Interviewer: What is the target, and where does the binder sit?

Designer: It is a bacterial protein containing a nucleotidyltransferase domain. The site spans two helical stretches and nearby loops, mixing hydrophobic and charged side chains.

Interviewer: The target sequence is: MSAVSTTQLASRPAEVVREVARLAKEIFGQDVEVLWFGSWPRERARPHSDLDVAISAGRPIPPDKMGLLRDAVGEVPTLYEVDLVDLHAVGDRLKTEILRHGVRL

The starting binder, a nanobody, is: QVQLVESGGGLVQVGGSLRLSCVVSGSLSKIKLMGWYRQAPGKRREMVADIISNGYTDYAGSVKGRFTISRDNAKKTSYLQMNNVKPEDTGVYYCRLYSGTPYWGQGTQVTVSS

This is the structural model for those sequences.
Amino acid sequence: MSAVSTTQLASRPAEVVREVARLAKEIFGQDVEVLWFGSWPRERARPHSDLDVAISAGRPIPPDKMGLLRDAVGEVPTLYEVDLVDLHAVGDRLKTEILRHGVRL
Amino acid sequence: QVQLVESGGGLVQVGGSLRLSCVVSGSLSKIKLMGWYRQAPGKRREMVADIISNGYTDYAGSVKGRFTISRDNAKKTSYLQMNNVKPEDTGVYYCRLYSGTPYWGQGTQVTVSS
């Protein structure tokens, strides 16, 4: 048994981010990449830490197109705040961090 | 039942133009996004162009400046105007939409000949 019970409480964040990834691929297409980053996948999250999710479409996503995803994610039943980031619209430091430490969904 | 029907595909010479149309039939509440994807033989399906219900457009880098997407919300129709076509534009073009659920057409062949 590989830490299932305690890890399953931590996996509620994973369930939320997997649903976010599903929505992103429905809206932007199956060829986008979705990365989970920040404190949770690095095992440094506090119980109320935000869920940080980056979308990579190979180019900047128009803000109104990203808005479709923000609206869909707002319908996901969760108490976590989900921070959506366009990988190709962030500064170089954050982009490097996401690419180095992010977990592909 | 919702159906997407593409038309306007065919043979076009390099540098020429072609206009694709996609008509949505059936009952659907709000079409938030309409778009076009394409697939060349042996390649993955790739995004070509999207248009959001408010008119904003998004294009793949390879077609920007050459292709134009538009939509007629009253007719539930999207159009892809393909100008200055290149051999790389050859493939099956799929209409798609998003309304909270994704829908796909059956595809229409575009072949660019030199």

Designer: Numbering runs sequentially along each chain rather than by an antibody scheme, and all substitutions are in the binder. Every structure and verdict here is computed, not measured.

Interviewer: The first step puts phenylalanine in place of Tyr98 and alanine in place of Pro102, both in CDR3. The originals touch target Ile27 and Glu26, respectively. How well does it bind afterward?

Designer: Probably better, so it becomes the best design so far. Phe98 nestles among target Leu23, Glu26, Ile27 and Ala72, a largely hydrophobic patch that may prefer a ring without a hydroxyl. Ala102 gains a backbone hydrogen bond to Glu26, plausibly because it has the amide hydrogen proline lacks. Either could be responsible.

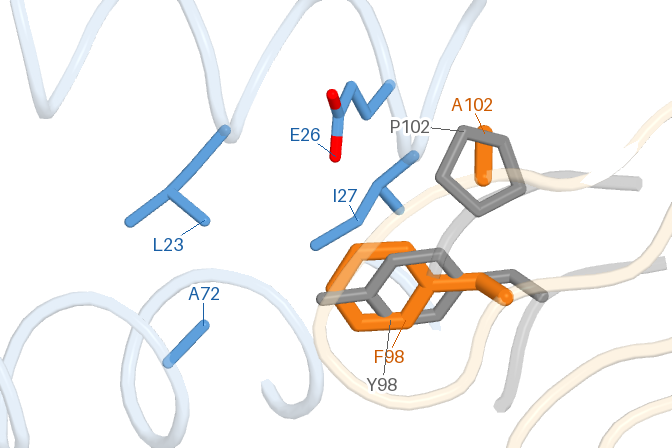
Phenylalanine in place of Tyr98 and alanine in place of Pro102 near target Leu23, Glu26, Ile27 and Ala72, with old side chains gray, new ones orange and target residues blue. Each close-up shows one of several predicted models, with close polar atoms joined by dashes; some don't hold up in repeat predictions, and the text doesn't count them.

Interviewer: Building on that, would glutamate in place of Tyr56 and lysine in place of Arg96 help or hurt? Tyr56, in CDR2, rests against target Pro62 and Asp64; Arg96 hydrogen-bonds to the backbone of target Glu26 and Ile27.

Designer: Neither, really, in the prediction, so they aren't kept. Lys96 preserves those bonds. Glu56 still touches Asp64, apparently tolerating the like charge.

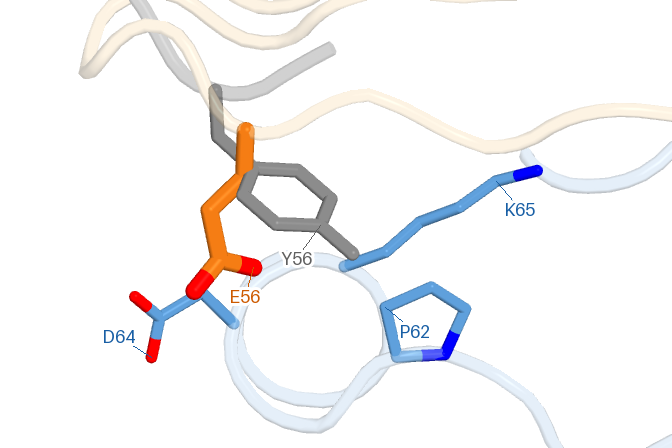
Glutamate in place of Tyr56, with target Pro62, Asp64 and Lys65.

Interviewer: Assess whether arginine in place of Asn54 and tryptophan in place of Tyr59 damage binding. In CDR2, Asn54 hydrogen-bonds to target Asp64, while Tyr59 only grazes target Arg59.

Designer: They do; predicted binding suffers badly. Trp59 remains peripheral, and Arg54 finds no stable partner despite Asp64's opposite charge. Asparagine's short amide may fit that spot better.

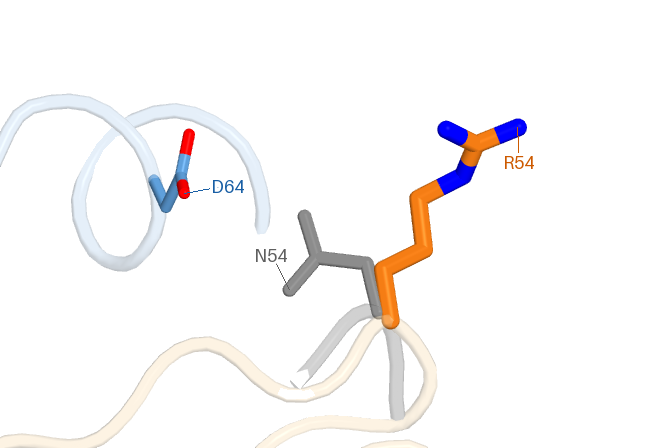
Arginine in place of Asn54, with target Asp64.

Interviewer: Take phenylalanine in place of Asn54, Asp64's partner, and threonine in place of Asp58, which forms salt bridges with target Arg59 and Lys65. Stronger binder, weaker binder or no change?

Designer: A far weaker binder is predicted, with no reliable placement on the target. Phenylalanine's ring cannot replace the hydrogen bond, and threonine has no charge; either loss could matter.

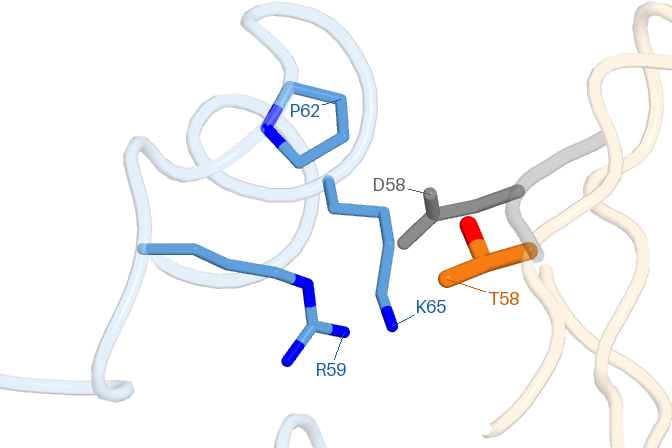
Threonine in place of Asp58, with target Arg59, Pro62 and Lys65.

Interviewer: Do tyrosine in place of Asn54, aspartate in place of Tyr56 and tryptophan in place of Tyr59 reduce affinity? The originals meet target Asp64, Pro62 with Asp64, and marginally Arg59, respectively.

Designer: Yes, predicted affinity falls sharply, and the arrangement becomes uncertain. Losing Asn54 is again a suspect. Asp56 might repel Asp64, although glutamate was tolerated there.

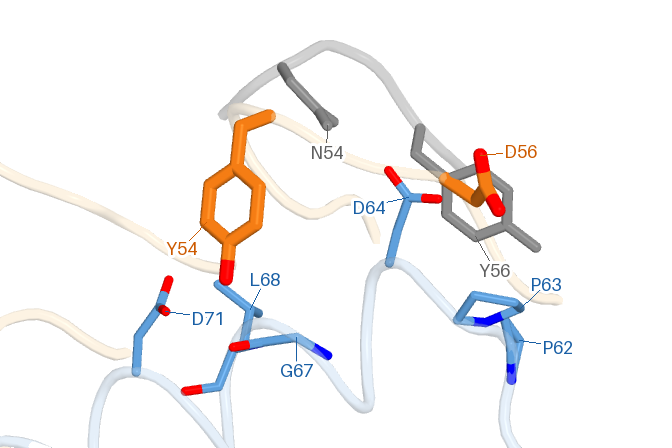
Tyrosine in place of Asn54 and aspartate in place of Tyr56, overlaid on the earlier pose near target Pro62, Asp64 and Leu68.

Interviewer: Is it true that serine in place of both Lys32 and Asp50 leaves binding unaffected? Lys32, in CDR1, touches target Leu68; Asp50, in CDR2, forms a salt bridge with target Lys65.

Designer: No, predicted binding drops steeply, with no dependable docking. Serine is short and neutral, so it probably replaces neither lysine's reach nor aspartate's charge.

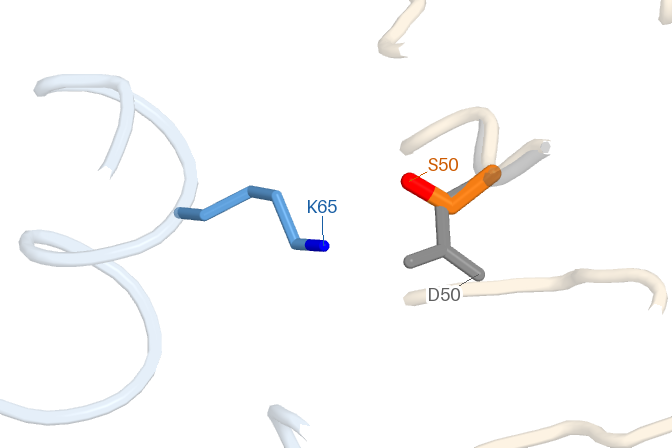
Serine in place of Asp50, overlaid on the earlier pose beside target Lys65.

Interviewer: How does it bind with glutamine in place of Asp50, Lys65's partner, and tyrosine in place of Ile52, which lies against target Asp64, Lys65 and Leu68?

Designer: Probably far less well; no convincing complex emerges. Glutamine cannot form the salt bridge, and tyrosine may crowd the helix.

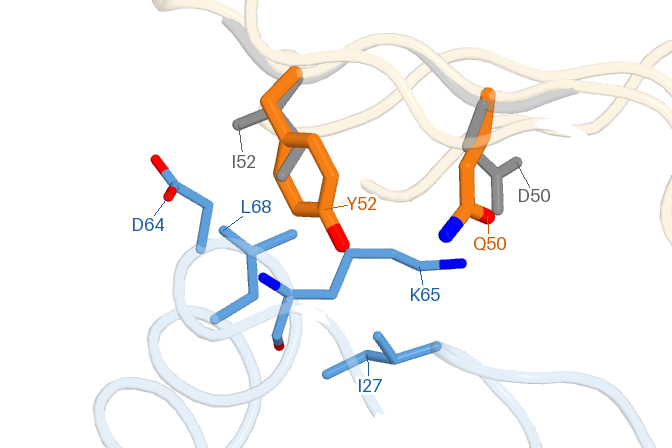
Glutamine in place of Asp50 and tyrosine in place of Ile52, overlaid on the earlier pose near target Ile27, Asp64, Lys65 and Leu68.

Interviewer: Would leucine in place of Asp58 and serine in place of Gly100 help or hurt? Asp58 bridges target Arg59 and Lys65; Gly100, in CDR3, skims target Arg22, Leu23 and Glu26.

Designer: Hurt, greatly, by prediction, leaving the placement unresolved. Leucine offers those positive charges no partner, and serine may restrict a loop that needs glycine's flexibility.

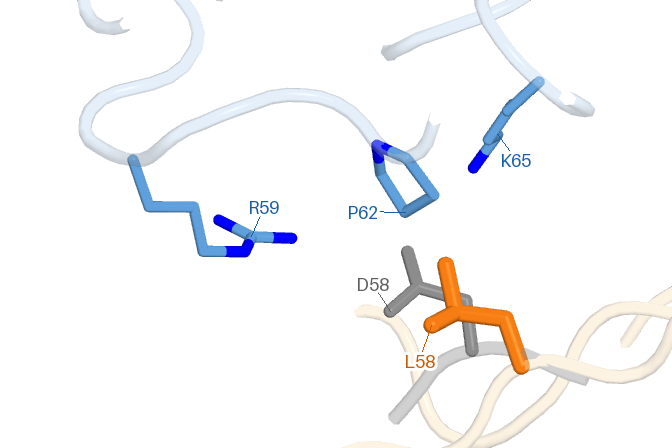
Leucine in place of Asp58, with target Arg59, Pro62 and Lys65.

Interviewer: Assess glutamine in place of Ile52, which meets target Asp64, Lys65 and Leu68, with aspartate in place of the lightly touching Gly100. Any damage?

Designer: Yes, predicted binding suffers severely, and no trustworthy fit appears. Glutamine brings polarity to a hydrophobic contact, while aspartate might repel target Glu26.

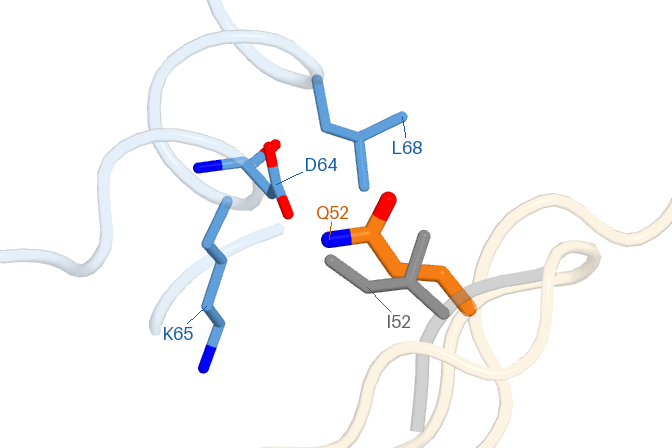
Glutamine in place of Ile52, with target Asp64, Lys65 and Leu68.

Interviewer: Sort arginine in place of Lys32 and phenylalanine in place of Tyr56: stronger, weaker or unchanged? The lysine touches target Leu68, the tyrosine target Pro62 and Asp64.

Designer: Stronger, in the prediction, and this is now the best design so far. Both keep those contacts. Arg32 adds a salt bridge to target Glu75, perhaps through its longer reach, and Phe56 also meets target Lys65. The credit can't be divided.

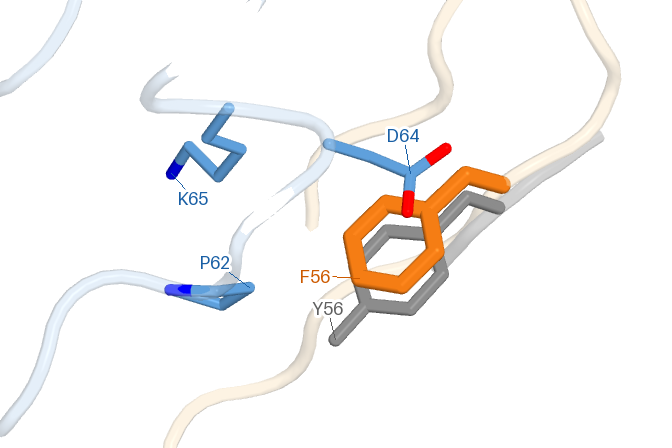
Phenylalanine in place of Tyr56, with target Pro62, Asp64 and Lys65.

Interviewer: From there, do methionine in place of Phe98 and glutamine in place of Gly100 reduce affinity? Phe98 contacts target Leu23, Glu26, Ile27 and Ala72; Gly100 only brushes the surface.

Designer: Yes, predicted affinity decreases. Gln100 gains a backbone hydrogen bond to target Arg22, but Met98 loses Leu23 and Ala72. A flexible chain may cover this patch less well than a ring.

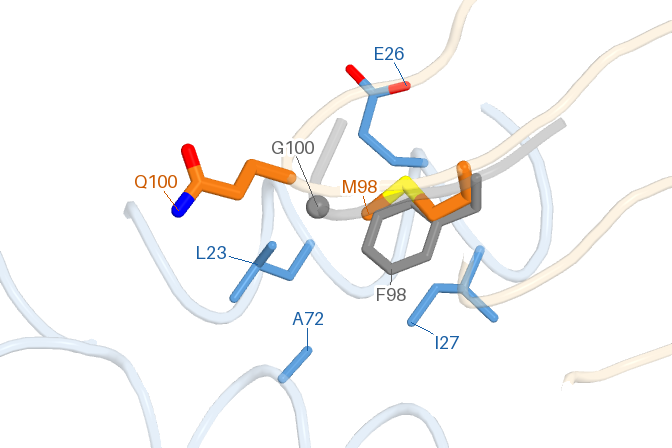
Methionine in place of Phe98 and glutamine in place of Gly100, with target Leu23, Glu26, Ile27 and Ala72.

Interviewer: Arg32 touches target Leu68 and pairs with Glu75; Gly100 makes little contact. Would valine in place of Arg32 and tyrosine in place of Gly100 leave binding unaffected?

Designer: No, predicted binding plunges, and the orientation is undetermined. Valine lacks arginine's length and charge, and tyrosine may not fit where glycine sits.

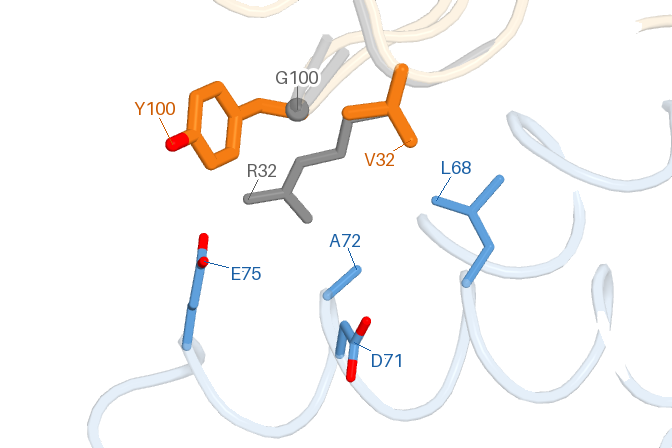
Valine in place of Arg32 and tyrosine in place of Gly100, overlaid on the earlier pose near target Leu68, Asp71, Ala72 and Glu75.

Interviewer: How does it bind after phenylalanine in place of Arg32, Glu75's partner, and serine in place of Tyr59, which hardly reaches target Arg59?

Designer: Probably much worse, with no credible docking. A ring could cover target Leu68 but cannot supply the salt bridge. Serine's share is unknown.

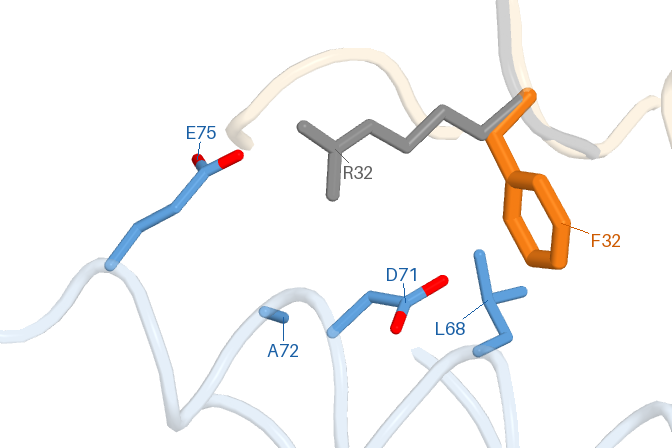
Phenylalanine in place of Arg32, overlaid on the earlier pose near target Leu68, Asp71, Ala72 and Glu75.

Interviewer: Would tyrosine in place of Arg32 and proline in place of Arg96 help or hurt? The first arginine meets target Leu68 and Glu75, the second the backbone of target Glu26 and Ile27.

Designer: Hurt, heavily, in the prediction, which settles on no clear complex. Both positive charges go, and proline cannot donate hydrogen bonds and may distort CDR3.

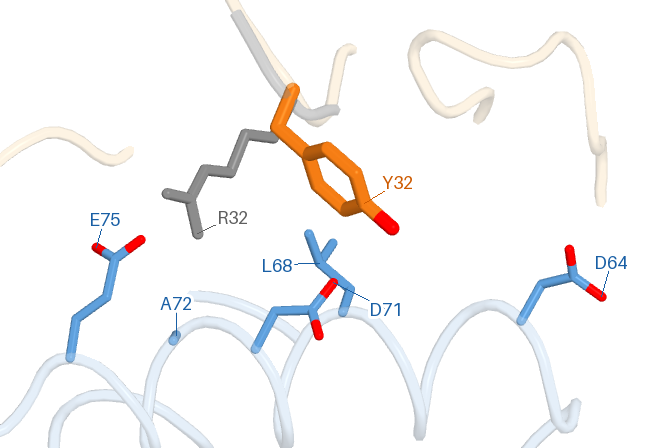
Tyrosine in place of Arg32, overlaid on the earlier pose near target Leu68, Asp71 and Glu75.

Interviewer: Assess whether leucine in place of Phe56 and serine in place of Thr101 damage binding. Phe56 covers target Pro62, Asp64 and Lys65; Thr101 hydrogen-bonds to target Glu26.

Designer: They do; predicted binding suffers greatly. Leu56 retains only Asp64, and Ser101 loses the hydrogen bond. Since glutamate was tolerated at 56, the missing ring may not be the whole explanation.

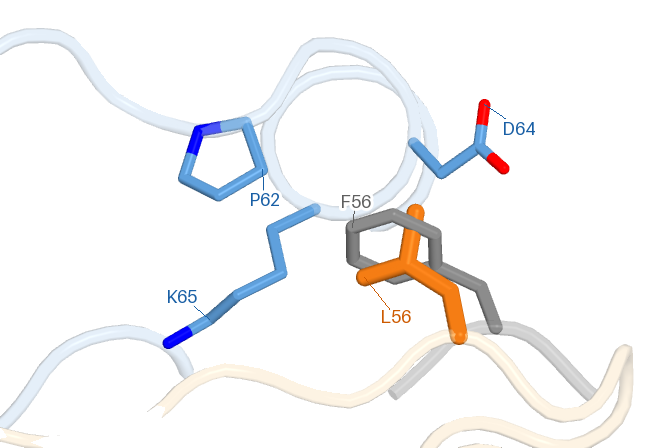
Leucine in place of Phe56, with target Pro62, Asp64 and Lys65.

Interviewer: Take isoleucine in place of Leu28, leucine in place of Ile52 and aspartate in place of Ser53. Only Ile52 has steady contacts, with target Asp64 and Lys65. Stronger, weaker or unchanged?

Designer: Predicted stronger, making this the best design so far. Leu52 keeps those contacts, and the other two still have none. Elsewhere, Arg32 switches from target Glu75 to Asp71, and Phe98 reaches target Leu68. A subtle repositioning is possible, but the contacts don't reveal the cause.

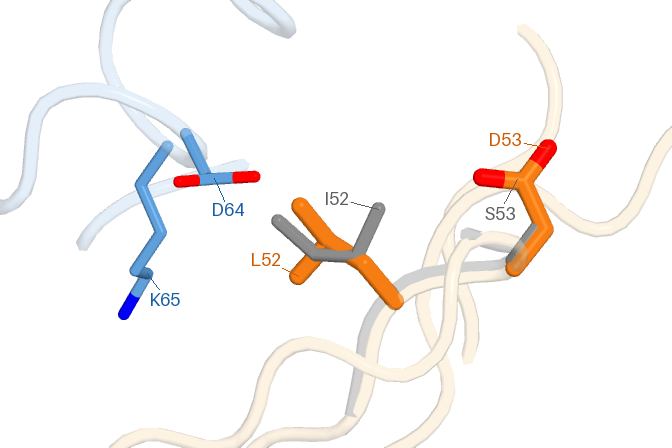
Leucine in place of Ile52 and aspartate in place of Ser53, with target Asp64 and Lys65.

Interviewer: On that design, do leucine in place of Asp58 and isoleucine in place of Phe98 reduce affinity? Asp58 pairs with target Arg59 and Lys65; Phe98 spans the patch from target Leu23 to Ala72.

Designer: Yes, predicted affinity collapses, without a reliable fit. Leucine again removes the negative charge, and isoleucine may be too small to span the patch.

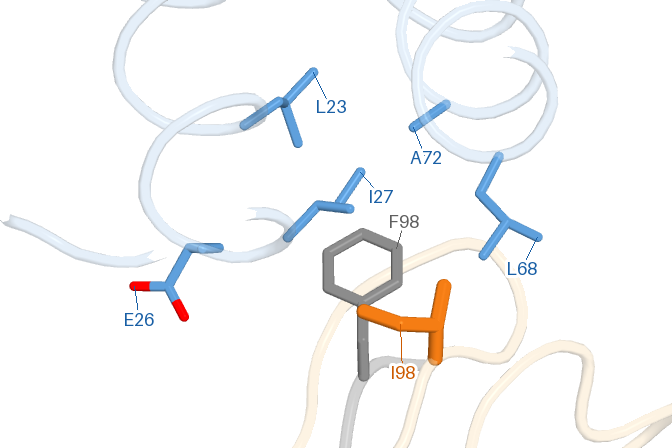
Isoleucine in place of Phe98, with target Leu23, Glu26, Ile27, Leu68 and Ala72.

Interviewer: Is binding unaffected by serine in place of Asp50, leucine in place of Tyr59 and threonine in place of Arg96? The originals respectively pair with target Lys65, graze target Arg59, and bond to the backbone of target Glu26 and Ile27.

Designer: No, predicted binding drops drastically, and the placement is doubtful. Serine forfeits the salt bridge, and threonine is probably too short to reach that backbone.

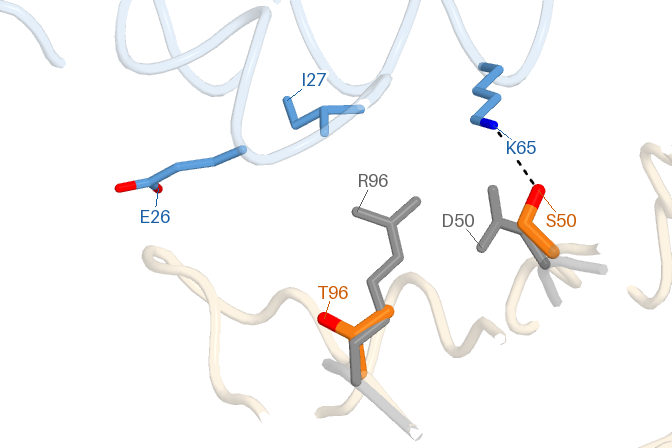
Serine in place of Asp50 and threonine in place of Arg96, overlaid on the earlier pose near target Glu26, Ile27 and Lys65.

Interviewer: Which design is best overall?

Designer: The one carrying Ile28, Arg32, Leu52, Asp53, Phe56, Phe98 and Ala102. It is predicted to bind far better than the start, with a confidently modelled interface.

Its sequence is: QVQLVESGGGLVQVGGSLRLSCVVSGSISKIRLMGWYRQAPGKRREMVADILDNGFTDYAGSVKGRFTISRDNAKKTSYLQMNNVKPEDTGVYYCRLFSGTAYWGQGTQVTVSS

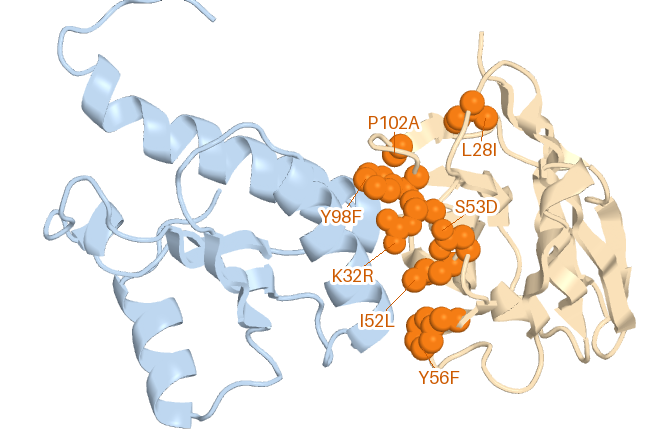
The final complex, target pale blue and binder pale orange, with side chains that differ from the start as orange spheres.

Interviewer: What does this target want from a binder?

Designer: The predictions favor aspartates at binder positions 50 and 58 around target Lys65, with Asp58 also engaging Arg59. They favor asparagine at 54 for target Asp64, arginine at 32 for target Leu68 and a nearby acid, and a long, positive donor at 96 for the backbone of target Glu26 and Ile27.

For packing, they favor phenylalanine at 98 and 56, and leucine at 52. Binder Leu33 and framework Tyr37 also make contacts but are untested. Thr101 and Ala102 hold target Glu26, beside a glycine at 100 that seems best left alone.

Substitutions always come in groups, so individual blame is inferred. Still, the predictions argue against neutralizing positions 32, 50, 58 or 96, enlarging Asn54, or giving up the ring at 98.